# Antibody swaps at the surface of a bacterial monooxygenase

A glutamate on one helix of the target, a bacterial antibiotic biosynthesis monooxygenase, touches four different loops of the starting antibody Fv. All structures here are computed, and every shift in binding is a prediction, not a measurement.

Target sequence: MKYIFEITIKDGCSEEDYIQAWKNGSTIIQKQEGAQGTKLYKKNGEEGKFIAIASWESKESRDKAMENLKSIDAGVQKILSKHREYGDIEALGNFEEVAKVEPK

Starting design: VH: EVQLLESGGGVVQPGGSLRLSCAASGFTFSRHAMNWVRQAPGRGLEWVSAISSSGGKTYYADSVKGRFTISRDNSKNTLYLQMNSLRAEDTAVYYCAKAAGLTRDIDSGNAIDYWGQGTLVTVSS VL: DIVMTQSPLSLPVTPGEPASISCRSSQSSFDIDEWPLIDWYLQKPGQSPQLLIYLFTDRASGVPDRFSGSGSGTDFTLKISRVEAEDVGVYYCMQRTQKLPTFGQGTRLEIK

The two are predicted to dock like this:
């Protein structure tokens, strides 16, 4: 299962600051049960545009992880939230693989 | 030292217009988002509007959307609020407020770190 | 709109004693990309507001370490370990999400 969101870097903010904050928060999230890695992609030809694609064992495992993180103290909430100081987020949601074609 | 000096407040009748100005100094104005926040007499703070550092994005509270226009002139280090169709409930002290930006002192980028003295707008018949 | 509810609204304190101010967000369900950012402001009598705490816990420049921010979920707290006479004023929490920012209604701290 994939969780996907888009990012637009805020006016006056740097891409490097966003990437670092995203990495710091993602490191915490990836410790949750069912986390299977995450990647951040920069959109070619468009400055300040990214897409994040997180892999999870299931939607249920991600839902549990998010519920666990909601009860965490403000110091950890700061780390998880800091990337939104630099970028506007639009969640695309959860996606299941329904078809696959391998290269020959 | 950061300075924000508001002007243009006064007494106006309902339905009238005013233009507030805020002269900024002591920082690189063009690198910081700016806000207007108001406070009715004896009441709490209410966020009104914000504008990005370039002026390309603007944001408004629902209570003022369509009536107020935020703008900035980065060559003059000046923030503006055009207030049209004024109502009695717009009576307040209006504060010019600076977003922190990414400085050594504050690593939030969007916290409001400095406020002007405010200018009083009174809307009365 | 996100409503920030402060408690108490009036807080009389004896100098040297601790004080605690609560702020609760009306946001009941959010994903990590919707997590609120919380700042605290102090407005001293006859003055403009000033930033006190930003990003939940971080003190603004020049703010004494007797001020601290904490919380979890939708419940946030500002603490003053020992109240001094200069701490008198109205304290506001503010949320910043991708939605419009909103202030709490304010807590007036006074010396008994």
């Amino acid at each position: 299962m994939k969780y996907i969101f888009e990012i637009t870097i805020k006016d006056g903010c740097s891409e490097e600051d966003y990437i670092q904050a995203w990495k710091n928060g993602s490191t915490i999230i990836q410790k949750q049960e069912g986390a299977q890695g995450t990647k951040l992609y920069k959109k070619n030809g468009e400055e300040g545009k990214f897409i994040a694609i997180a892999s999870w064992e299931s939607k249920e495992s991600r839902d549990k992880a998010m519920e666990n993180l909601k009860s965490i103290d403000a110091g950890v909430q700061k780390i998880l939230s800091k990337h939104r100081e630099y970028g506007d987020i639009e969640a695309l949601g959860n996606f299941e693989e329904v078809a696959k074609v391998e290269p020959k | 030292e950061v300075q924000l000096l508001e002007s243009g407040g006064g007494v106006v009748q309902p339905g009238g217009s005013l233009r507030l100005s805020c002269a900024a100094s002591g920082f690189t104005f063009s690198r910081h988002a700016m806000n207007w926040v108001r406070q009715a007499p004896g009441r709490g703070l209410e966020w009104v509007s914000a504008i990005s550092s370039s002026g390309g994005k603007t944001y408004y509270a629902d209570s003022v959307k369509g009536r107020f226009t935020i703008s900035r002139d980065n060559s003059k280090n000046t923030l503006y609020l055009q207030m049209n169709s004024l109502r009695a409930e717009d009576t307040a002290v209006y504060y010019c407020a600076k977003a922190a930006g990414l400085t050594r002192d504050i690593d939030s980028g969007n916290a409001i770190d400095y406020w002007g003295q405010g200018t009083l707008v009174t809307v009365s018949s | 709109d996100i409503v920030m509810t402060q408690s108490p609204l009036s807080l009389p304190v004896t100098p040297g004693e601790p004080a605690s101010i609560s702020c609760r967000s009306s946001q009941s369900s959010f994903d990590i990309d919707e997590w609120p950012l919380i700042d605290w402001y102090l407005q001293k009598p006859g003055q403009s507001p000033q930033l006190l705490i930003y990003l939940f816990t971080d003190r603004a420049s020049g703010v004494p370490d007797r001020f601290s921010g904490s919380g979890s979920g939708t419940d946030f707290t500002l603490k003053i370990s020992r109240v001094e006479a200069e701490d008198v004023g109205v304290y506001y929490c503010m949320q910043r999400t991708q939605k419009l920012p909103t202030f709490g209604q304010g807590t007036r701290l006074e010396i008994k």

Antibody residues carry H: for the heavy chain or L: for the light, numbered sequentially along each chain. Unprefixed residues belong to the target, where that glutamate is Glu85. Each trial is compared with the working design, the best so far, which changes only when swaps are said to be kept.

## Trial 1: L:aspartate 33 to proline, L:tryptophan 35 to methionine

With L:Pro33 and L:Met35 in CDR-L1, predicted binding is sharply reduced. Both original residues hydrogen-bond to Arg84 through their backbones, while L:Asp33 rests against Ile89 and L:Trp35 against Leu69. The variant has no reliable placement on the target. Proline restricts the backbone and methionine lacks a flat ring, so either could unsettle the loop.

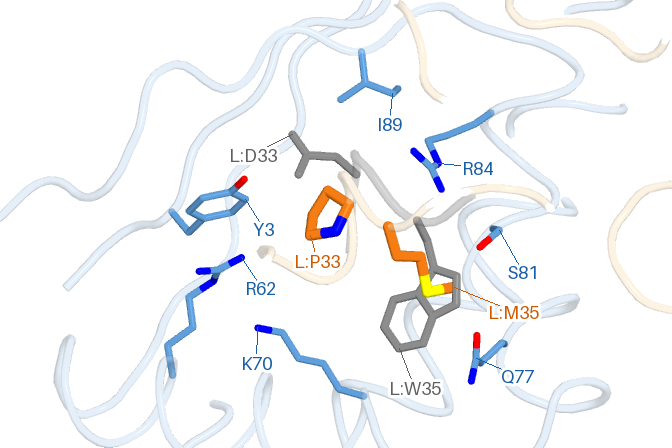
L:Asp33 to proline and L:Trp35 to methionine near Arg84 and Ile89, with old side chains gray, new ones orange and target residues blue. Each close-up shows one of several predicted models, with close polar atoms joined by dashes; the description keeps to bonds found in a majority of the models.

## Trial 2: H:glycine 55 to tyrosine, L:threonine 97 to aspartate

Introducing H:Tyr55 in CDR-H2 and L:Asp97 in CDR-L3 leaves predicted binding essentially unchanged. Neither residue at H:55 makes lasting contact. The aspartate, like the threonine, only grazes Arg84, forming no salt bridge despite their opposite charges. Elsewhere, L:Asp33 slips off Ile89.

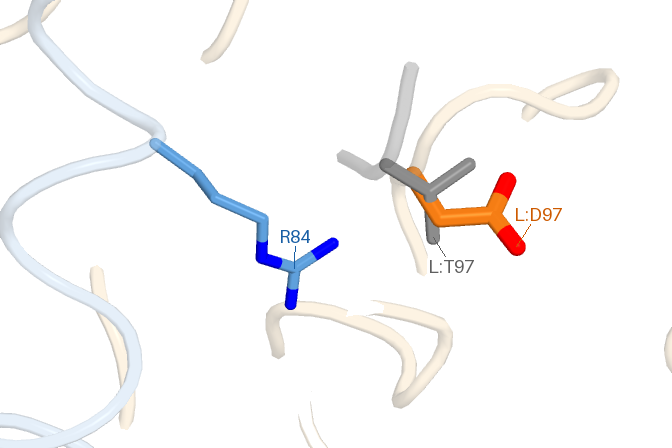
L:Thr97 to aspartate beside Arg84.

## Trial 3: L:aspartate 33 to serine, L:threonine 97 to serine

Serines at L:33 and L:97 come out ahead in the prediction, and both are kept. L:Ser33 gives up the Arg84 backbone bond and Ile89 packing, merely brushing these residues and Tyr3. L:Ser97 makes no steady contact. L:Asp31 gains a hydrogen bond to Tyr3, while L:Gln98 stops packing against Asp88.

These contacts do not readily explain the gain. Perhaps removing a charge between L:Asp31 and L:Glu34 eases repulsion within the loop.

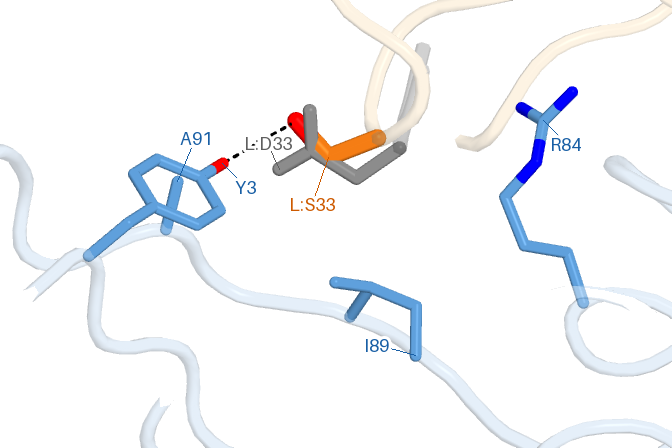
L:Asp33 to serine near Tyr3, Arg84 and Ile89.

## Trial 4: L:phenylalanine 56 to tryptophan, L:aspartate 58 to tyrosine

Computed binding goes down steeply with L:Trp56 and L:Tyr58 in CDR-L2. L:Phe56 ordinarily lies against helical Ala74, Gln77 and Lys78, while L:Asp58 forms a salt bridge with Lys78. The model cannot position the variant with confidence. Tyrosine removes the complementary charge, and the larger rings may crowd the helix.

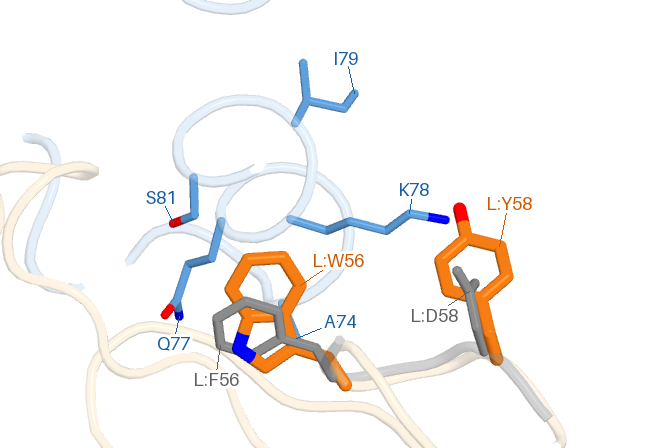
L:Phe56 to tryptophan and L:Asp58 to tyrosine, overlaid on the earlier pose near Ala74, Gln77 and Lys78.

## Trial 5: L:aspartate 31 to glutamine, L:glutamate 34 to tryptophan

The design carrying L:Gln31 and L:Trp34 is far less likely to bind, by the model. In CDR-L1, L:Asp31 pairs with Arg62 and hydrogen-bonds to Tyr3, whereas L:Glu34 only skims Arg84. No dependable binding arrangement emerges. Neutral glutamine cannot preserve the salt bridge, a plausible cause, though the bulky tryptophan may contribute.

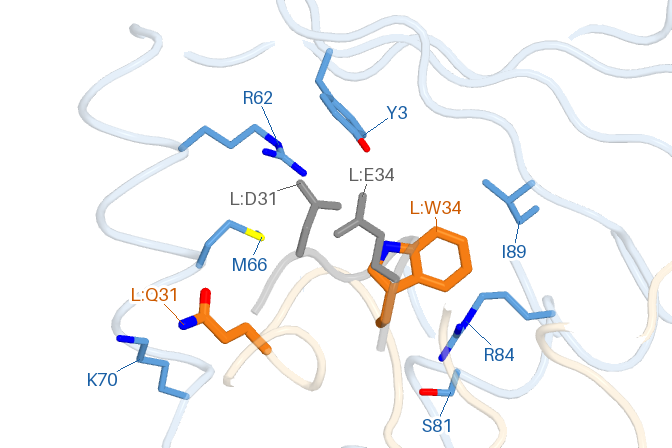
L:Asp31 to glutamine and L:Glu34 to tryptophan, overlaid on the earlier pose near Tyr3, Arg62 and Arg84.

## Trial 6: L:leucine 37 to arginine, L:arginine 96 to histidine

Combining L:Arg37 in CDR-L1 with L:His96 in CDR-L3 is much inferior by the score. Where leucine packs against Arg84, the new arginine also hydrogen-bonds to Ser81 and pairs with Glu85, but brings its positive charge close to Arg84. Histidine loses the salt bridge between L:Arg96 and Glu85, and heavy-chain hydrogen bonds to Asp11 and Tyr86 disappear. The new contacts apparently cannot offset the repulsion and these losses.

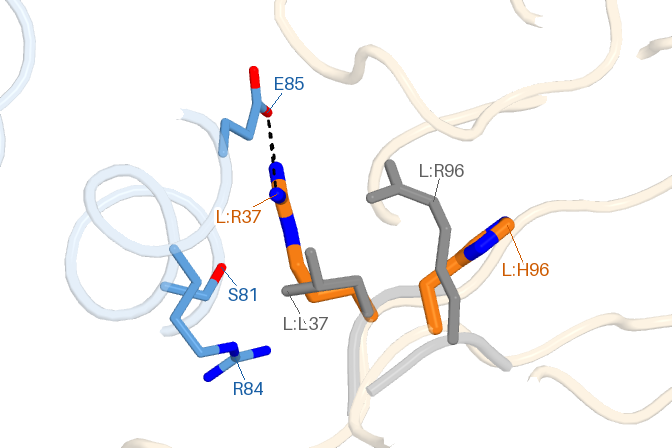
L:Leu37 to arginine and L:Arg96 to histidine around Ser81, Arg84 and Glu85.

## Trial 7: H:serine 53 to histidine, L:phenylalanine 56 to leucine

With H:His53 and L:Leu56, the design falls far behind in the prediction. H:Ser53 in CDR-H2 hydrogen-bonds to Asp11 in a target loop, and L:Phe56 covers Ala74, Gln77 and Lys78. The variant's position is too uncertain to read contacts from. Histidine may be too large for its spot, or leucine may cover the helix less well than a ring.

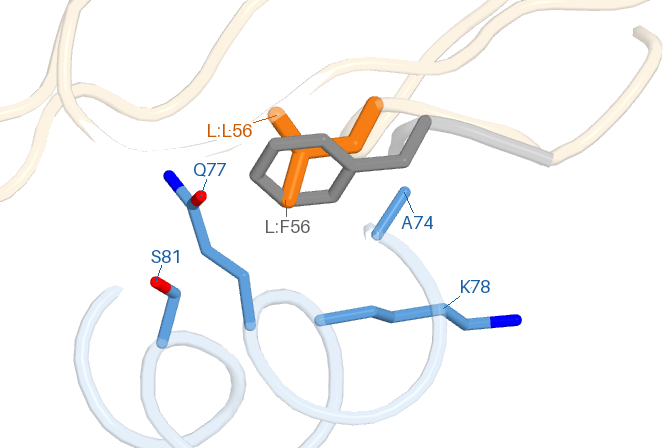
L:Phe56 to leucine beside Ala74, Gln77 and Lys78.

## Trial 8: H:serine 53 to glycine, L:aspartate 58 to glutamate

H:Gly53 and L:Glu58 leave computed binding about level. Glycine bonds to Asp11 through its backbone, replacing the serine's bond, and glutamate retains the packing and salt bridge with Lys78. H:Leu102 loses its packing against Tyr86. Preserving both polar links probably explains why the pair is tolerated.

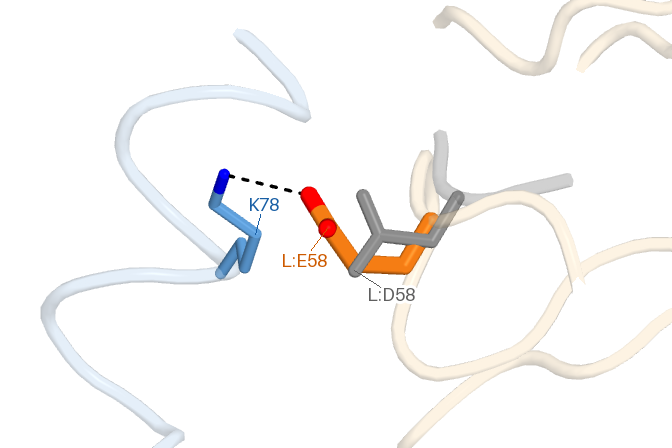
L:Asp58 to glutamate beside Lys78.

## Trial 9: L:isoleucine 32 to tryptophan, L:leucine 37 to serine

Predicted binding is improved by L:Trp32 and L:Ser37 in CDR-L1, and both are kept. Isoleucine touches Ile29, Met66 and Leu69. Tryptophan instead settles among Phe5, Trp22, Gly25, Ser26, Ile29, Leu80 and His83, hydrogen-bonding to His83 and the Leu80 backbone. Its broad ring and polar nitrogen seem suited to this largely hydrophobic pocket.

L:Ser37 trades leucine's packing against Arg84 for hydrogen bonds to Ser81 and Glu85, while some contacts with Lys82 fade. Both swaps add interactions, so the credit cannot be divided.

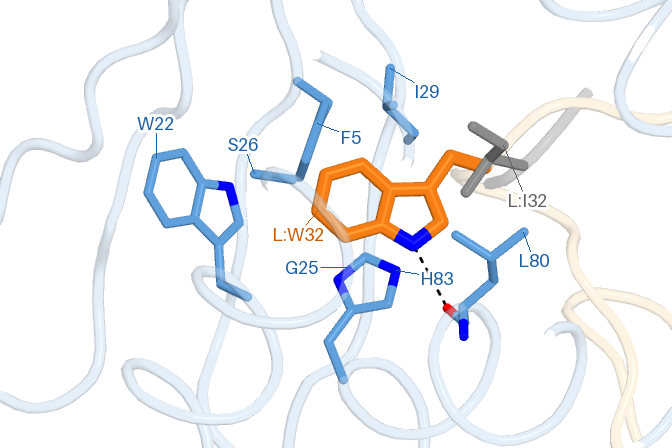
L:Ile32 to tryptophan among Phe5, Trp22, Ile29, Leu80 and His83.

## Trial 10: L:serine 28 to aspartate, L:glutamine 98 to tryptophan

The variant with L:Asp28 and L:Trp98 is about as likely to bind, by the model. The CDR-L1 bond from L:28 to Lys70 uses the backbone and survives. In CDR-L3, tryptophan only grazes Arg84, losing glutamine's packing there and its bond to the Ile89 backbone. L:Ser33 gains a bond to Tyr3. Either the glutamine's contacts matter little or other changes compensate.

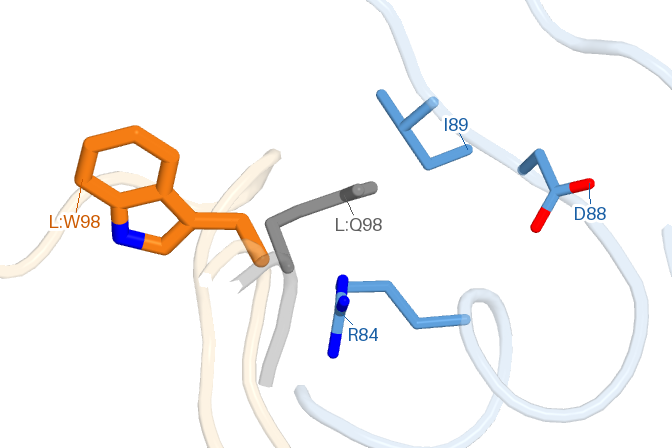
L:Gln98 to tryptophan near Arg84, Asp88 and Ile89.

## Trial 11: L:aspartate 31 to valine, L:aspartate 58 to serine

Putting in L:Val31 and L:Ser58 sends computed binding down sharply. The aspartates form salt bridges with Arg62 and Lys78, respectively, and L:Asp31 also bonds to Tyr3. Neither replacement is charged, and the model finds no convincing fit. As in trials 4 and 5, this suggests the acidic anchors matter, although neither is tested alone.

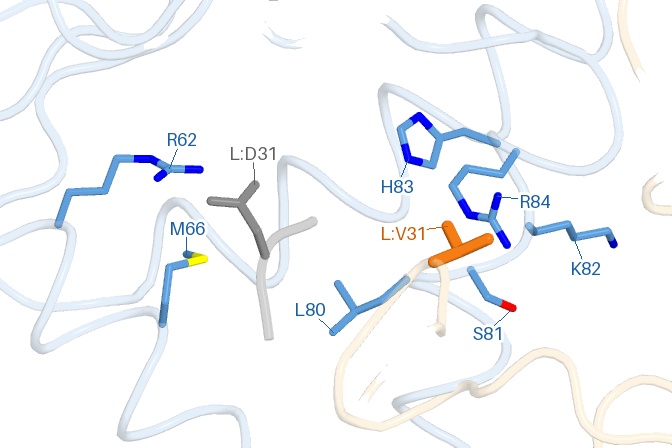
L:Asp31 to valine, overlaid on the earlier pose near Arg62 and Met66.

## Trial 12: H:serine 53 to glycine, L:tryptophan 35 to phenylalanine

Together, H:Gly53 and L:Phe35 are superior by the score, and both are kept. H:Ser53 by now only brushes Asp11 and Gly12, whereas glycine makes a backbone bond to Asp11. Phenylalanine retains tryptophan's packing against Leu69, Ile72 and Gln77 and its backbone bond to Arg84. It gives up Leu80, Ser81 and a hydrogen bond to Gln77.

Nearby, L:Phe30 gains packing against Leu69 and L:Asp31 against Met66, although the L:Asp31 bond to Tyr3 and L:Trp32 bonding to His83 are lost. The smaller ring may let the loop settle better, but glycine's restored link could matter too.

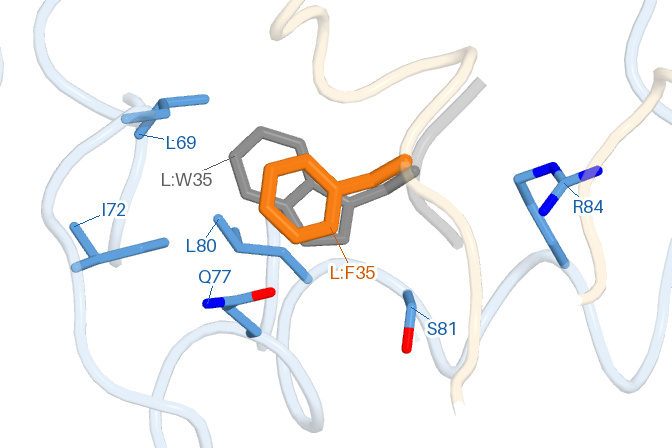
L:Trp35 to phenylalanine beside Leu69, Ile72, Gln77 and Arg84.

## Trial 13: H:serine 52 to leucine, L:glutamate 34 to lysine

Predicted binding is greatly reduced with H:Leu52 and L:Lys34. The original residues only lightly touch Asp11 and Arg84, respectively, yet the variant has no trustworthy placement. Lost contacts hardly explain this. Leucine may crowd CDR-H2 against Asp11, or lysine may repel Arg84.

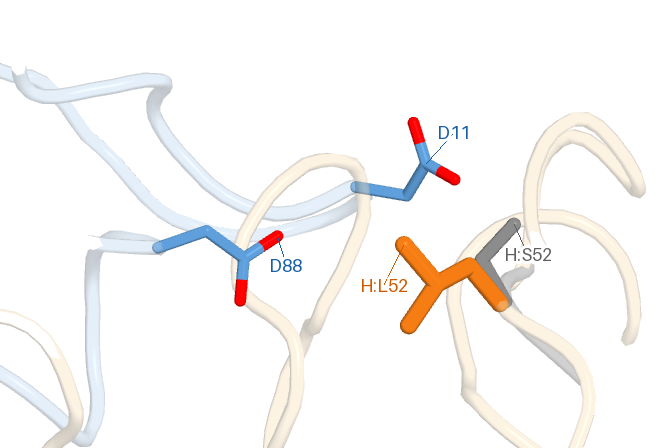
H:Ser52 to leucine, overlaid on the earlier pose near Asp11 and Asp88.

## Trial 14: H:glycine 53 to serine, L:serine 33 to aspartate

Restoring the starting residues H:Ser53 and L:Asp33 comes out far behind in the prediction. Serine still bonds to Asp11. Aspartate keeps the bond to Tyr3 and adds packing against Ile89, and L:Ser28 gains a backbone bond to Lys70. The contacts thus leave the drop unexplained, though its direction agrees with trials 3 and 12.

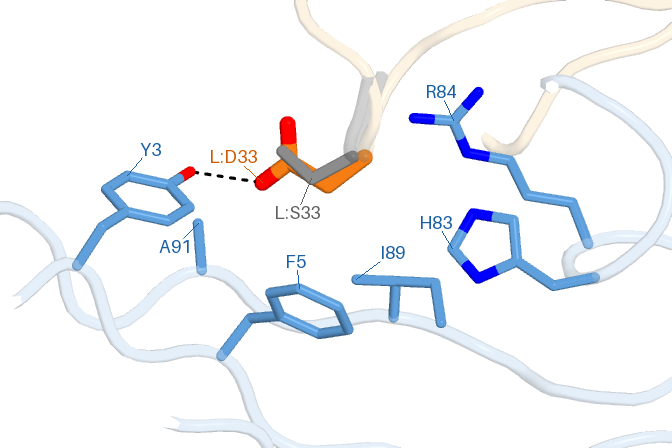
L:Ser33 to aspartate near Tyr3, Arg84 and Ile89.

## Trial 15: H:serine 54 to asparagine, L:leucine 55 to alanine

H:Asn54 with L:Ala55 is much less likely to bind, by the model. In CDR-H2, asparagine preserves serine's hydrogen bonds to Asp11 and adds packing. In CDR-L2, alanine abandons leucine's contacts with Lys82 and Glu85 and just reaches Lys78. That loss is the likelier cause, since leucine can cover the nonpolar stems of these charged side chains.

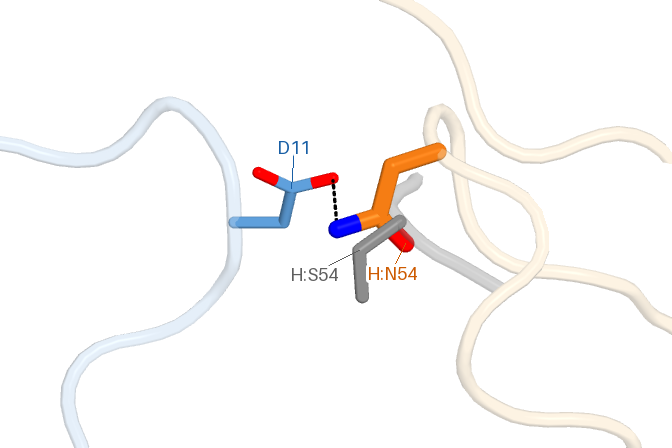
H:Ser54 to asparagine beside Asp11.

## Trial 16: H:glycine 53 to tyrosine, H:tyrosine 59 to arginine

Computed binding goes down heavily with H:Tyr53 and H:Arg59 in CDR-H2. The new tyrosine packs against Asp11 and Gly12 and bonds to the Gly12 backbone, but the backbone bonds from H:53 and H:54 to Asp11 vanish. H:Arg59 makes no steady contact, where tyrosine grazes Asp88. Despite some light-chain gains, bulk at H:53 may disrupt the close fit around Asp11.

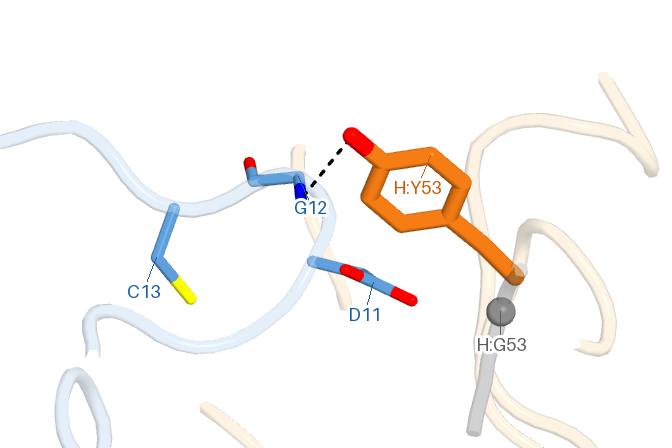
H:Gly53 to tyrosine beside Asp11, Gly12 and Cys13.

## The resulting design

The best design overall comes from trial 12 and carries H:Gly53, L:Trp32, L:Ser33, L:Phe35, L:Ser37 and L:Ser97. Its predicted binding is greatly improved over the start, and its interface is modelled with confidence.

Final sequence: VH: EVQLLESGGGVVQPGGSLRLSCAASGFTFSRHAMNWVRQAPGRGLEWVSAISGSGGKTYYADSVKGRFTISRDNSKNTLYLQMNSLRAEDTAVYYCAKAAGLTRDIDSGNAIDYWGQGTLVTVSS VL: DIVMTQSPLSLPVTPGEPASISCRSSQSSFDWSEFPSIDWYLQKPGQSPQLLIYLFTDRASGVPDRFSGSGSGTDFTLKISRVEAEDVGVYYCMQRSQKLPTFGQGTRLEIK

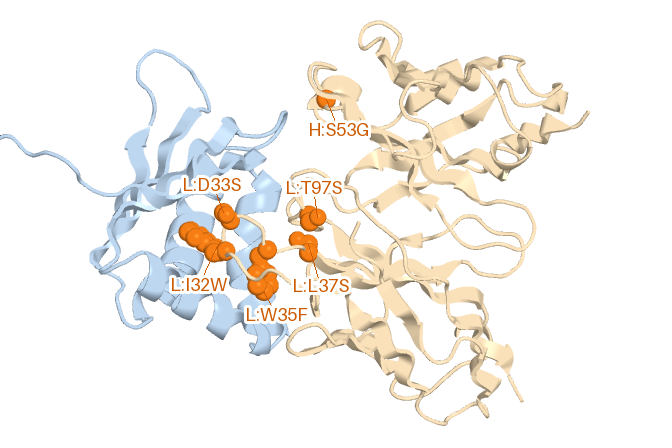
The final complex, with the target pale blue, the binder pale orange and side chains that differ from the start as orange spheres.

## What this target wants from a binder

Because the swaps come in pairs, preferences at single positions remain inferences. The predictions favor aromatic packing: tryptophan at L:32 in the pocket lined by Phe5, Trp22 and Leu80, phenylalanine at L:35 against Leu69 and Ile72, and phenylalanine at L:56 along the Ala74 to Lys78 stretch. Leucine at L:55 covers Lys82 and Glu85.

They also favor complementary charges, with aspartate at L:31 for Arg62, aspartate or glutamate at L:58 for Lys78, and arginine at L:96 for Glu85. CDR-H3, never varied here, adds H:Leu102 against Tyr86 and H:Asp107 paired with Lys82. Small residues suit the remaining spots: serine at L:33 by Tyr3, serine at L:37 by Glu85, and glycine at H:53 beside H:Ser54 to hold Asp11.

The predictions argue against neutralizing the acidic anchors, placing positive charge near Arg84, adding bulk at H:52 or H:53, putting proline at L:33 and shrinking L:55.